Q: The target is an Abi family protein from Lactobacillaceae, possibly a single domain of it: MKEPKELSWLEQASLLEKRGMIIDRDDAQTLQSISYYRIKQFAEPLANFNKEKQEVNYDGVSFSEVLKRYYQDKNLRLNLLHAIEQIEVAIKTRLAYILGQNYGPYGYLDFYQWANREKI
The starting design is a 66-residue minibinder: MEIKLIKKLIKELRKLYYEVLRKLFEYLDDGFFPFSVYALEKAQDILGDFFEALERAVKKAEEKHE

Modelled complex:
Amino acid sequence: MKEPKELSWLEQASLLEKRGMIIDRDDAQTLQSISYYRIKQFAEPLANFNKEKQEVNYDGVSFSEVLKRYYQDKNLRLNLLHAIEQIEVAIKTRLAYILGQNYGPYGYLDFYQWANREKI
Amino acid sequence: MEIKLIKKLIKELRKLYYEVLRKLFEYLDDGFFPFSVYALEKAQDILGDFFEALERAVKKAEEKHE
Repeated sequence: MKEPKELSWLEQASLLEKRGMIIDRDDAQTLQSISYYRIKQFAEPLANFNKEKQEVNYDGVSFSEVLKRYYQDKNLRLNLLHAIEQIEVAIKTRLAYILGQNYGPYGYLDFYQWANREKI
Repeated sequence: MEIKLIKKLIKELRKLYYEVLRKLFEYLDDGFFPFSVYALEKAQDILGDFFEALERAVKKAEEKHE
């Protein structure tokens, strides 16, 4: 008897295969760590409409291609957010230093506190 | 003057950031990266607001210290 968790991701893989998706068994184990609904979000742009069955299908869609795009999108999103944060900190730090030299420590402190507030 | 230099640096950094964002948008072809496109659009808004806030802060510091 299969473990309940394994049946869950196996059932998810079976649902995708039933709708036409090509799934290698080694790749399907990824469903244990990535939400089925997230995978469907990345599969949706590749989906086809089967007029005869009146349903959407994944004929010709590879799970490995869907998974590749998922990781590319995830990695790019995380790196972008990190880079933006590092840029903000770098600019605030250098500007605070310059303002402190020209207007004293209270000048840069006022700027730093204001710059950390919500956007205006 | 140091304030004049700060204003120039902010302008050049803003230009550089938008050039980097433009290149990233070109990489994210046709919406197959839905969450990265959304994040990049938000980054563009955040950076715009951030640079506007920087410009206002420099103006206030200039007025305070003449």
Where is the site?

A: It lies on target helices, from Arg38 to Pro45 and Arg69 to Glu118, plus loop residue Ile120, and mixes hydrophobic and charged side chains. The binder has two helices joined by a loop, and initially no reliable pose. Every structure and binding effect here is computed, not measured. Each trial mutates the template, the best design so far.

Q: Do Asp49Gln and Ala53Met, in the binder's second helix, improve predicted binding?

A: No, it is neither better nor worse, so neither is kept. Removing a charge and enlarging a hydrophobic side chain leave the pose unresolved, with no contacts to interpret.

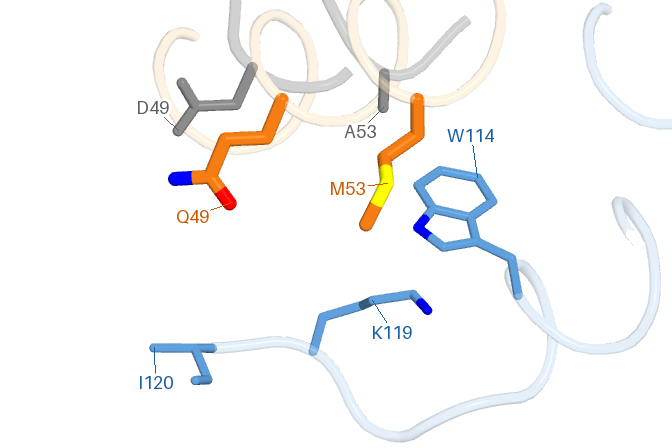
Asp49Gln and Ala53Met with target Trp114, Lys119 and Ile120; close-ups show old side chains gray, new ones orange and target residues blue. Only one of the repeated predictions is pictured each time, with dashes for its possible hydrogen bonds; a bond that most other predictions lack is treated as absent in the text.

Q: Is Ala61Val, near that helix's end, predicted to beat the template?

A: Yes, an improvement, and it is carried forward. A defined pose appears, with Val61 against the target's Tyr103, Asp110 and Phe111. Its extra methyl groups probably fill space beside the aromatic rings.

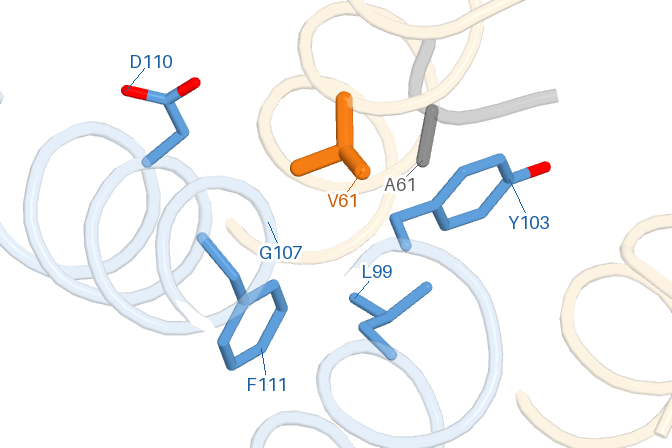
Ala61Val with target Leu99, Tyr103, Gly107, Asp110 and Phe111.

Q: With Phe50Glu, midway along the second helix, is the binder expected to hold on as well?

A: No, less well. Phe50 rests against the target's Glu88, Ile91 and Lys92, and with glutamate the pose becomes uncertain. A polar side chain probably cannot replace the ring's hydrophobic packing.

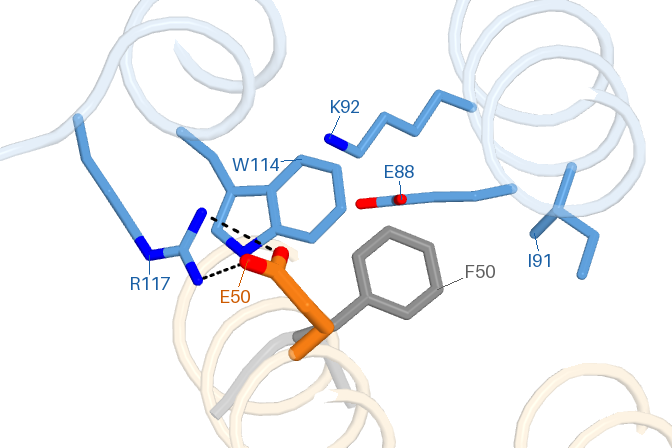
Phe50Glu with target Glu88, Ile91 and Lys92.

Q: Do Phe50Tyr and Lys64Tyr together improve predicted binding?

A: No, a large regression, with no dependable pose. One adds a hydroxyl to the ring beside target Ile91; the other removes the binder lysine's salt bridge to target Asp110. Either could be responsible.

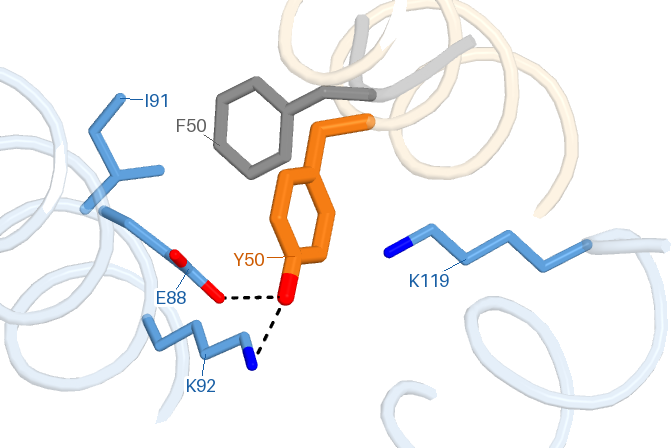
Phe50Tyr with target Glu88, Ile91 and Lys92.

Q: Is Ala57Ile, in the same helix, a predicted advance?

A: No, a step backward. Ala57 nestles against the target's Phe111, Trp114 and Ala115, whereas the isoleucine variant has no settled pose. The fit may be too tight for a branched side chain.

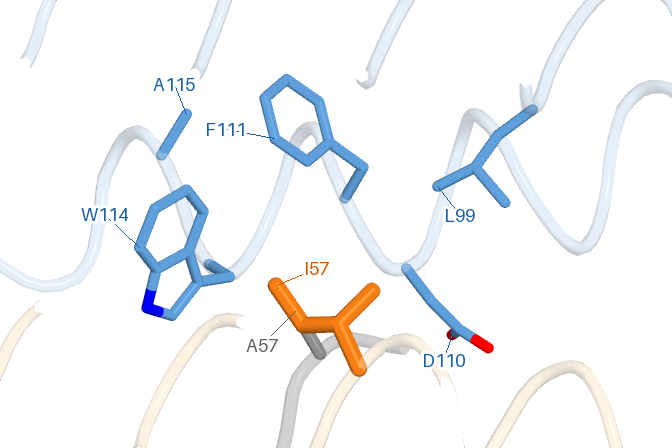
Ala57Ile with target Phe111, Trp114 and Ala115.

Q: Does the modelled grip hold up with Ala43Val and Leu54Met?

A: No, it weakens, and the pose is unclear. In the template's second helix, Ala43 touches target Ile84, and Leu54 meets target Leu95 and Phe111. Both replacements are hydrophobic, so shape may matter, but their effects cannot be separated.

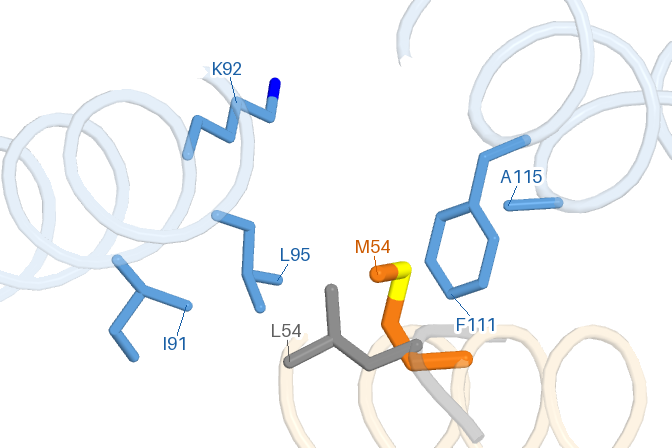
Leu54Met with target Leu95 and Phe111.

Q: Does Ala39Leu, early in the second helix, improve predicted binding?

A: No, a regression. Ala39 lies against target Arg77, and leucine leaves no trustworthy pose. This position probably has little room to spare.

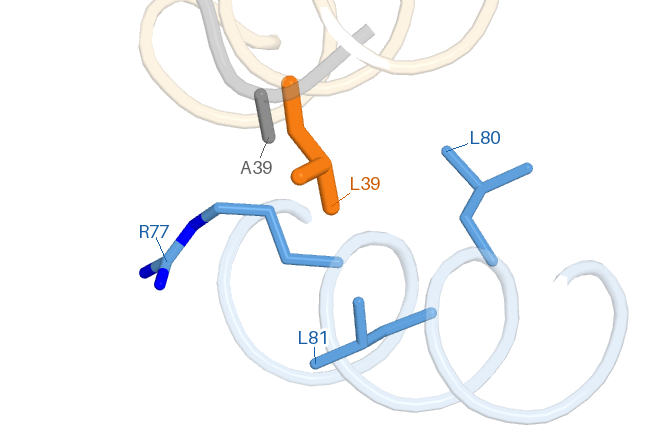
Ala39Leu with target Arg77, Leu80 and Leu81.

Q: Is Tyr17Phe, in the binder's first helix, predicted to surpass the template?

A: No, they are roughly equal, and tyrosine stays. Both rings contact target Ile87, so the hydroxyl seems dispensable here. Elsewhere, binder Ala53 and Leu54 reach target Ile120, while binder Phe50 loses target Lys92.

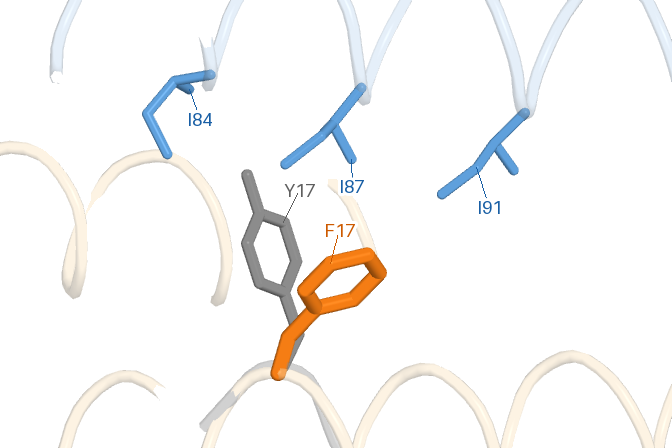
Tyr17Phe with target Ile84, Ile87 and Ile91.

Q: Is the binder expected to hold on as well with Phe32Met and Val61Met?

A: No, less well, and its placement becomes doubtful. Phe32, in the binder's loop, lies on target Pro45, while Val61 fits against target Tyr103, Asp110 and Phe111. Flexible methionine may suit either spot poorly.

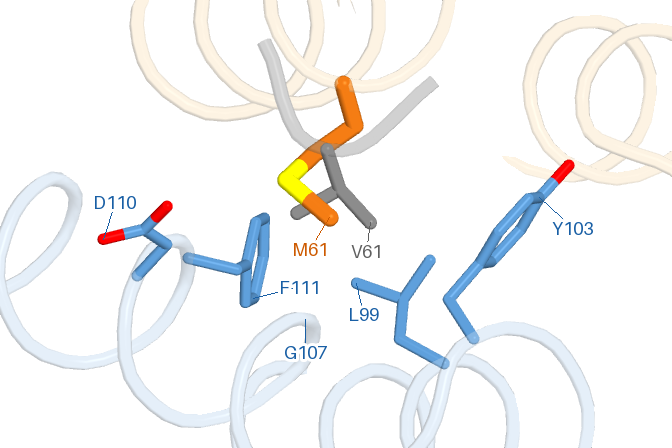
Val61Met with target Tyr103, Asp110 and Phe111.

Q: Does Tyr17Gln improve predicted binding?

A: No, it is far worse, with no clear pose. Glutamine replaces the ring that meets target Ile87. Since phenylalanine is tolerated, the large hydrophobic ring is probably what counts.

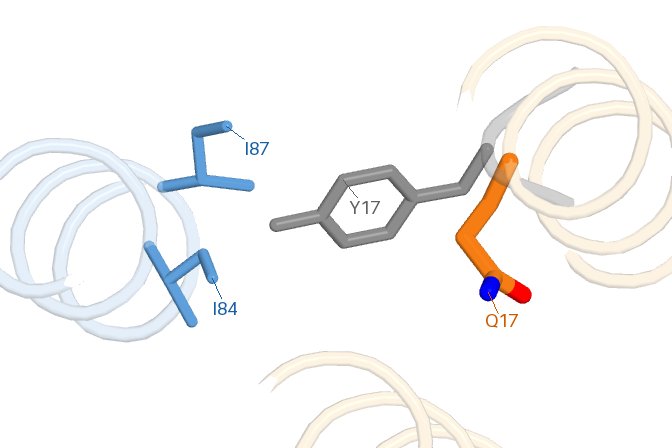
Tyr17Gln with target Ile84 and Ile87.

Q: Is Phe50Gln predicted to outdo the template?

A: No, a large step backward. The pose that sets Phe50 against target Glu88, Ile91 and Lys92 is no longer assured. Glutamine is neutral, so charge alone cannot explain glutamate's result. Every replacement tried here adds polarity, suggesting a preference for a nonpolar ring.

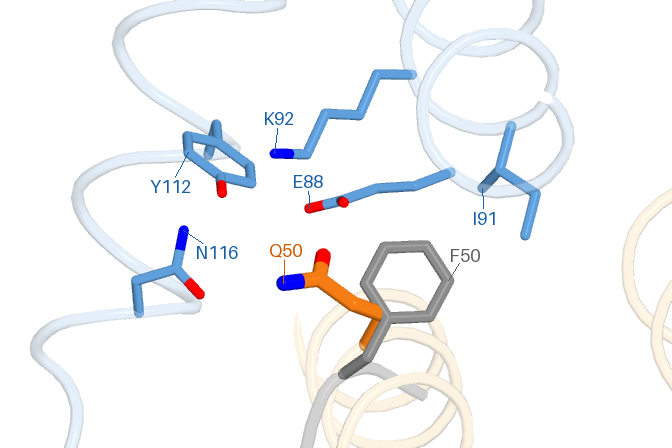
Phe50Gln with target Glu88, Ile91 and Lys92.

Q: With Phe33His in the binder's loop, is the modelled hold as good?

A: No, much weaker. Phe33 leans on target Gln72 and Asp73, while histidine gives no reliable pose. Even beside these polar residues, the larger, more hydrophobic ring apparently serves better.

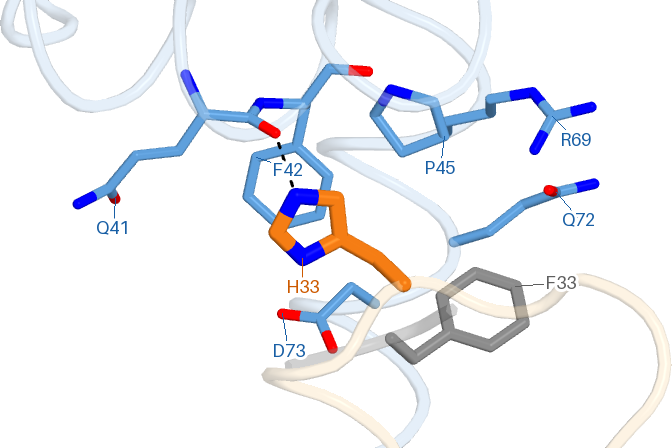
Phe33His with target Gln72 and Asp73.

Q: Do Glu12Asp and Ile46Arg, one in each helix, improve predicted binding?

A: Yes, and both join the template. Ile46 only grazes target Glu88, whereas Arg46 forms a salt bridge with it. Binder Ala53 and Leu54 also gain target Ile120, and binder Val58 gains target Leu95. Position 12 has no lasting target contact either way, so the charge pair is the likelier cause, though it is not tested alone.

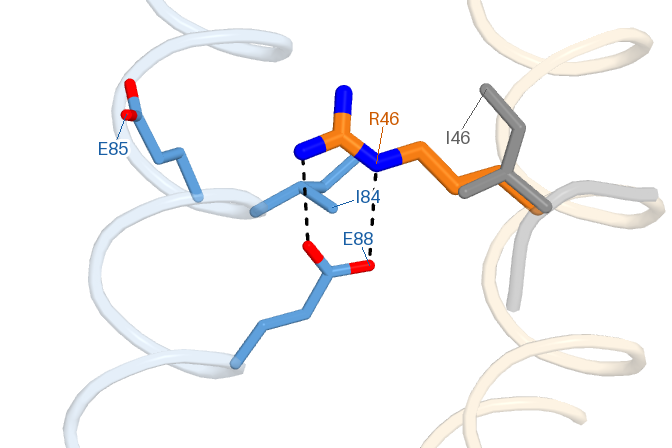
Ile46Arg with target Ile84, Glu85 and Glu88.

Q: Is Gly31Arg, in the loop, predicted to beat this template?

A: Yes, an improvement, and it is kept. Gly31 brushes target Pro45; Arg31 makes a backbone hydrogen bond to target Arg69. Binder Tyr17 trades target Ile87 for packing and a hydrogen bond with target Glu88. Binder Leu21 replaces Leu47 against target Ile84, and binder Phe32 stops packing on target Arg69. Replacing flexible glycine may reposition the loop, so the benefit need not come from charge.

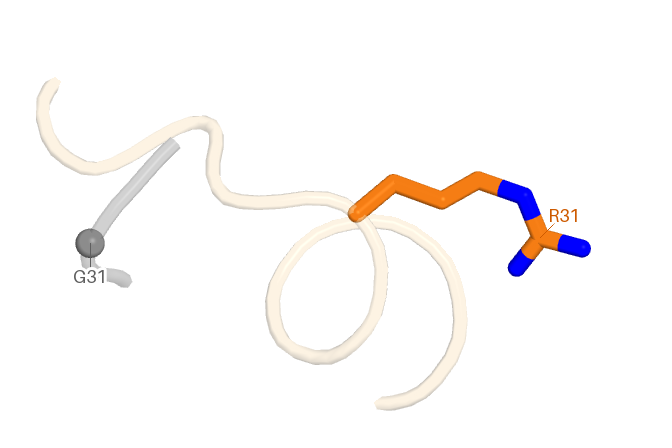
Gly31Arg, with the old binder laid onto the new pose and no target residue close enough to draw.

Q: Is the binder expected to hold on as well with Phe35Tyr and Ala53Glu?

A: No, less well. At the start of the second helix, Tyr35 retains most of phenylalanine's contacts and hydrogen-bonds to target Arg38, but loses target Lys74. Glu53 gives up alanine's packing on target Glu118 and Ile120 for contact and a hydrogen bond with target Trp114. Binder Tyr17 also loses target Glu88. The new hydrogen bonds apparently fail to repay these losses, though neither mutation can be singled out.

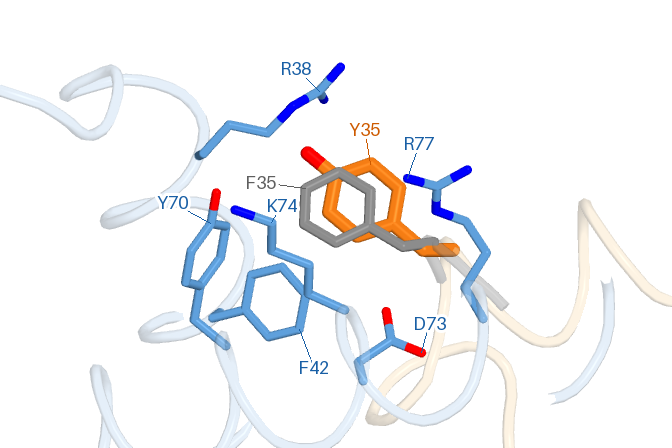
Phe35Tyr with target Arg38, Phe42, Tyr70, Asp73, Lys74 and Arg77.

Q: Does Leu16Gln, in the first helix, improve predicted binding?

A: Yes, and it enters the template. Neither side chain touches the target consistently, so local contacts do not explain it. Elsewhere, binder Leu24, Phe51 and Val58 gain target Leu80, Ile91 and Leu99, respectively. Binder Leu28 leaves target Leu76, and the loop's backbone hydrogen bonds to target Arg69 disappear. The effect may be an indirect shift in how the helices sit.

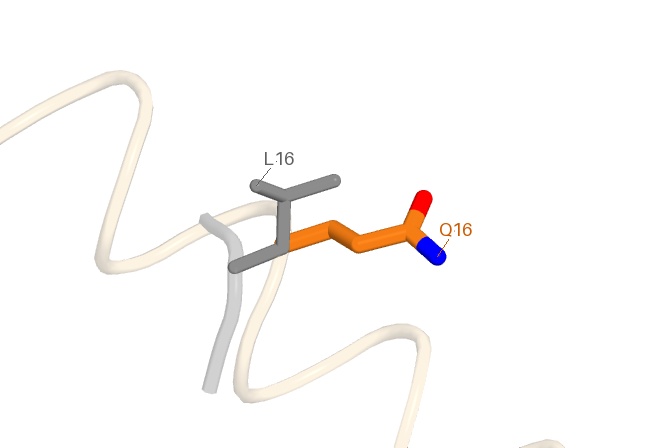
Leu16Gln, with no target residue close enough to draw.

Q: Are Ala39Asp and Ala43Tyr predicted to better the template?

A: No, a large step backward. Asp39 forms a salt bridge with target Arg77 but loses alanine's contact with target Leu81. Tyr43 spreads over target Leu80, Leu81 and Ile84, where alanine only skims Ile84. Meanwhile, binder Tyr17 slips from target Glu88 back to Ile87, and binder Pro34 loses target Gln41. The added bulk may displace the binder, which would fit the earlier setbacks at both positions.

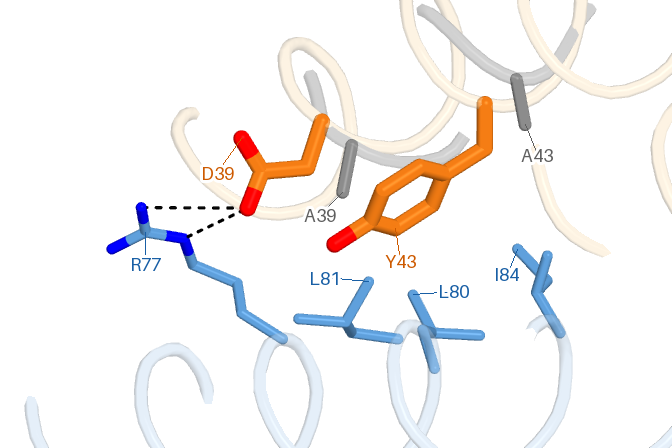
Ala39Asp and Ala43Tyr with target Arg77, Leu80, Leu81 and Ile84.

Q: Which design comes out best overall?

A: The one carrying Glu12Asp, Leu16Gln, Gly31Arg, Ile46Arg and Ala61Val. It is predicted to bind far better than the start, with a confidently modelled interface. Its sequence is: MEIKLIKKLIKDLRKQYYEVLRKLFEYLDDRFFPFSVYALEKAQDRLGDFFEALERAVKKVEEKHE

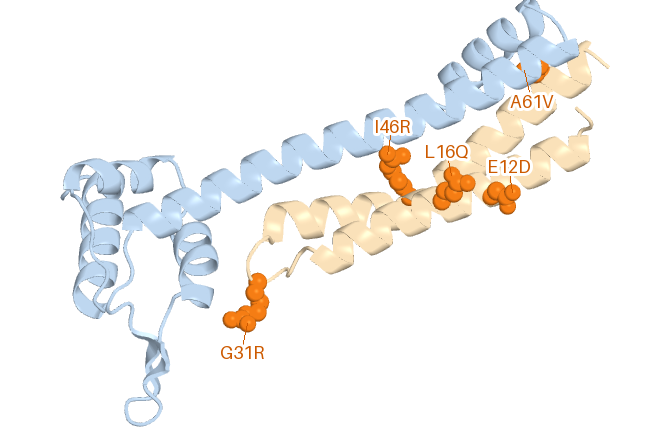
The final complex, with the target pale blue, the binder pale orange and side chains that differ from the start as orange spheres.

Q: What does this target want from a binder?

A: The predictions favor a long hydrophobic face with well-placed charges. The binder's second helix carries much of it: Phe35 among target Arg38, Phe42 and Tyr70, Phe50 and Phe51 on target Ile91, and Leu54, Val58 and Val61 around target Phe111. Binder Ser36 hydrogen-bonds to target Asp73, and binder Arg46, Arg56 and Lys64 pair with target Glu88, Glu118 and Asp110, respectively. Several of these contacts are never tested individually.

On the binder, the predictions also favor an aromatic ring at 17, phenylalanine at 33 and 50, valine over alanine at 61, arginine over glycine at 31, and glutamine over leucine at 16. Alanine is preferred at 39 and 57, and possibly at 43, which is changed only in pairs. They argue against crowding those small positions, swapping the key rings for more polar side chains, or adding a hydrogen bond or salt bridge at the expense of existing packing.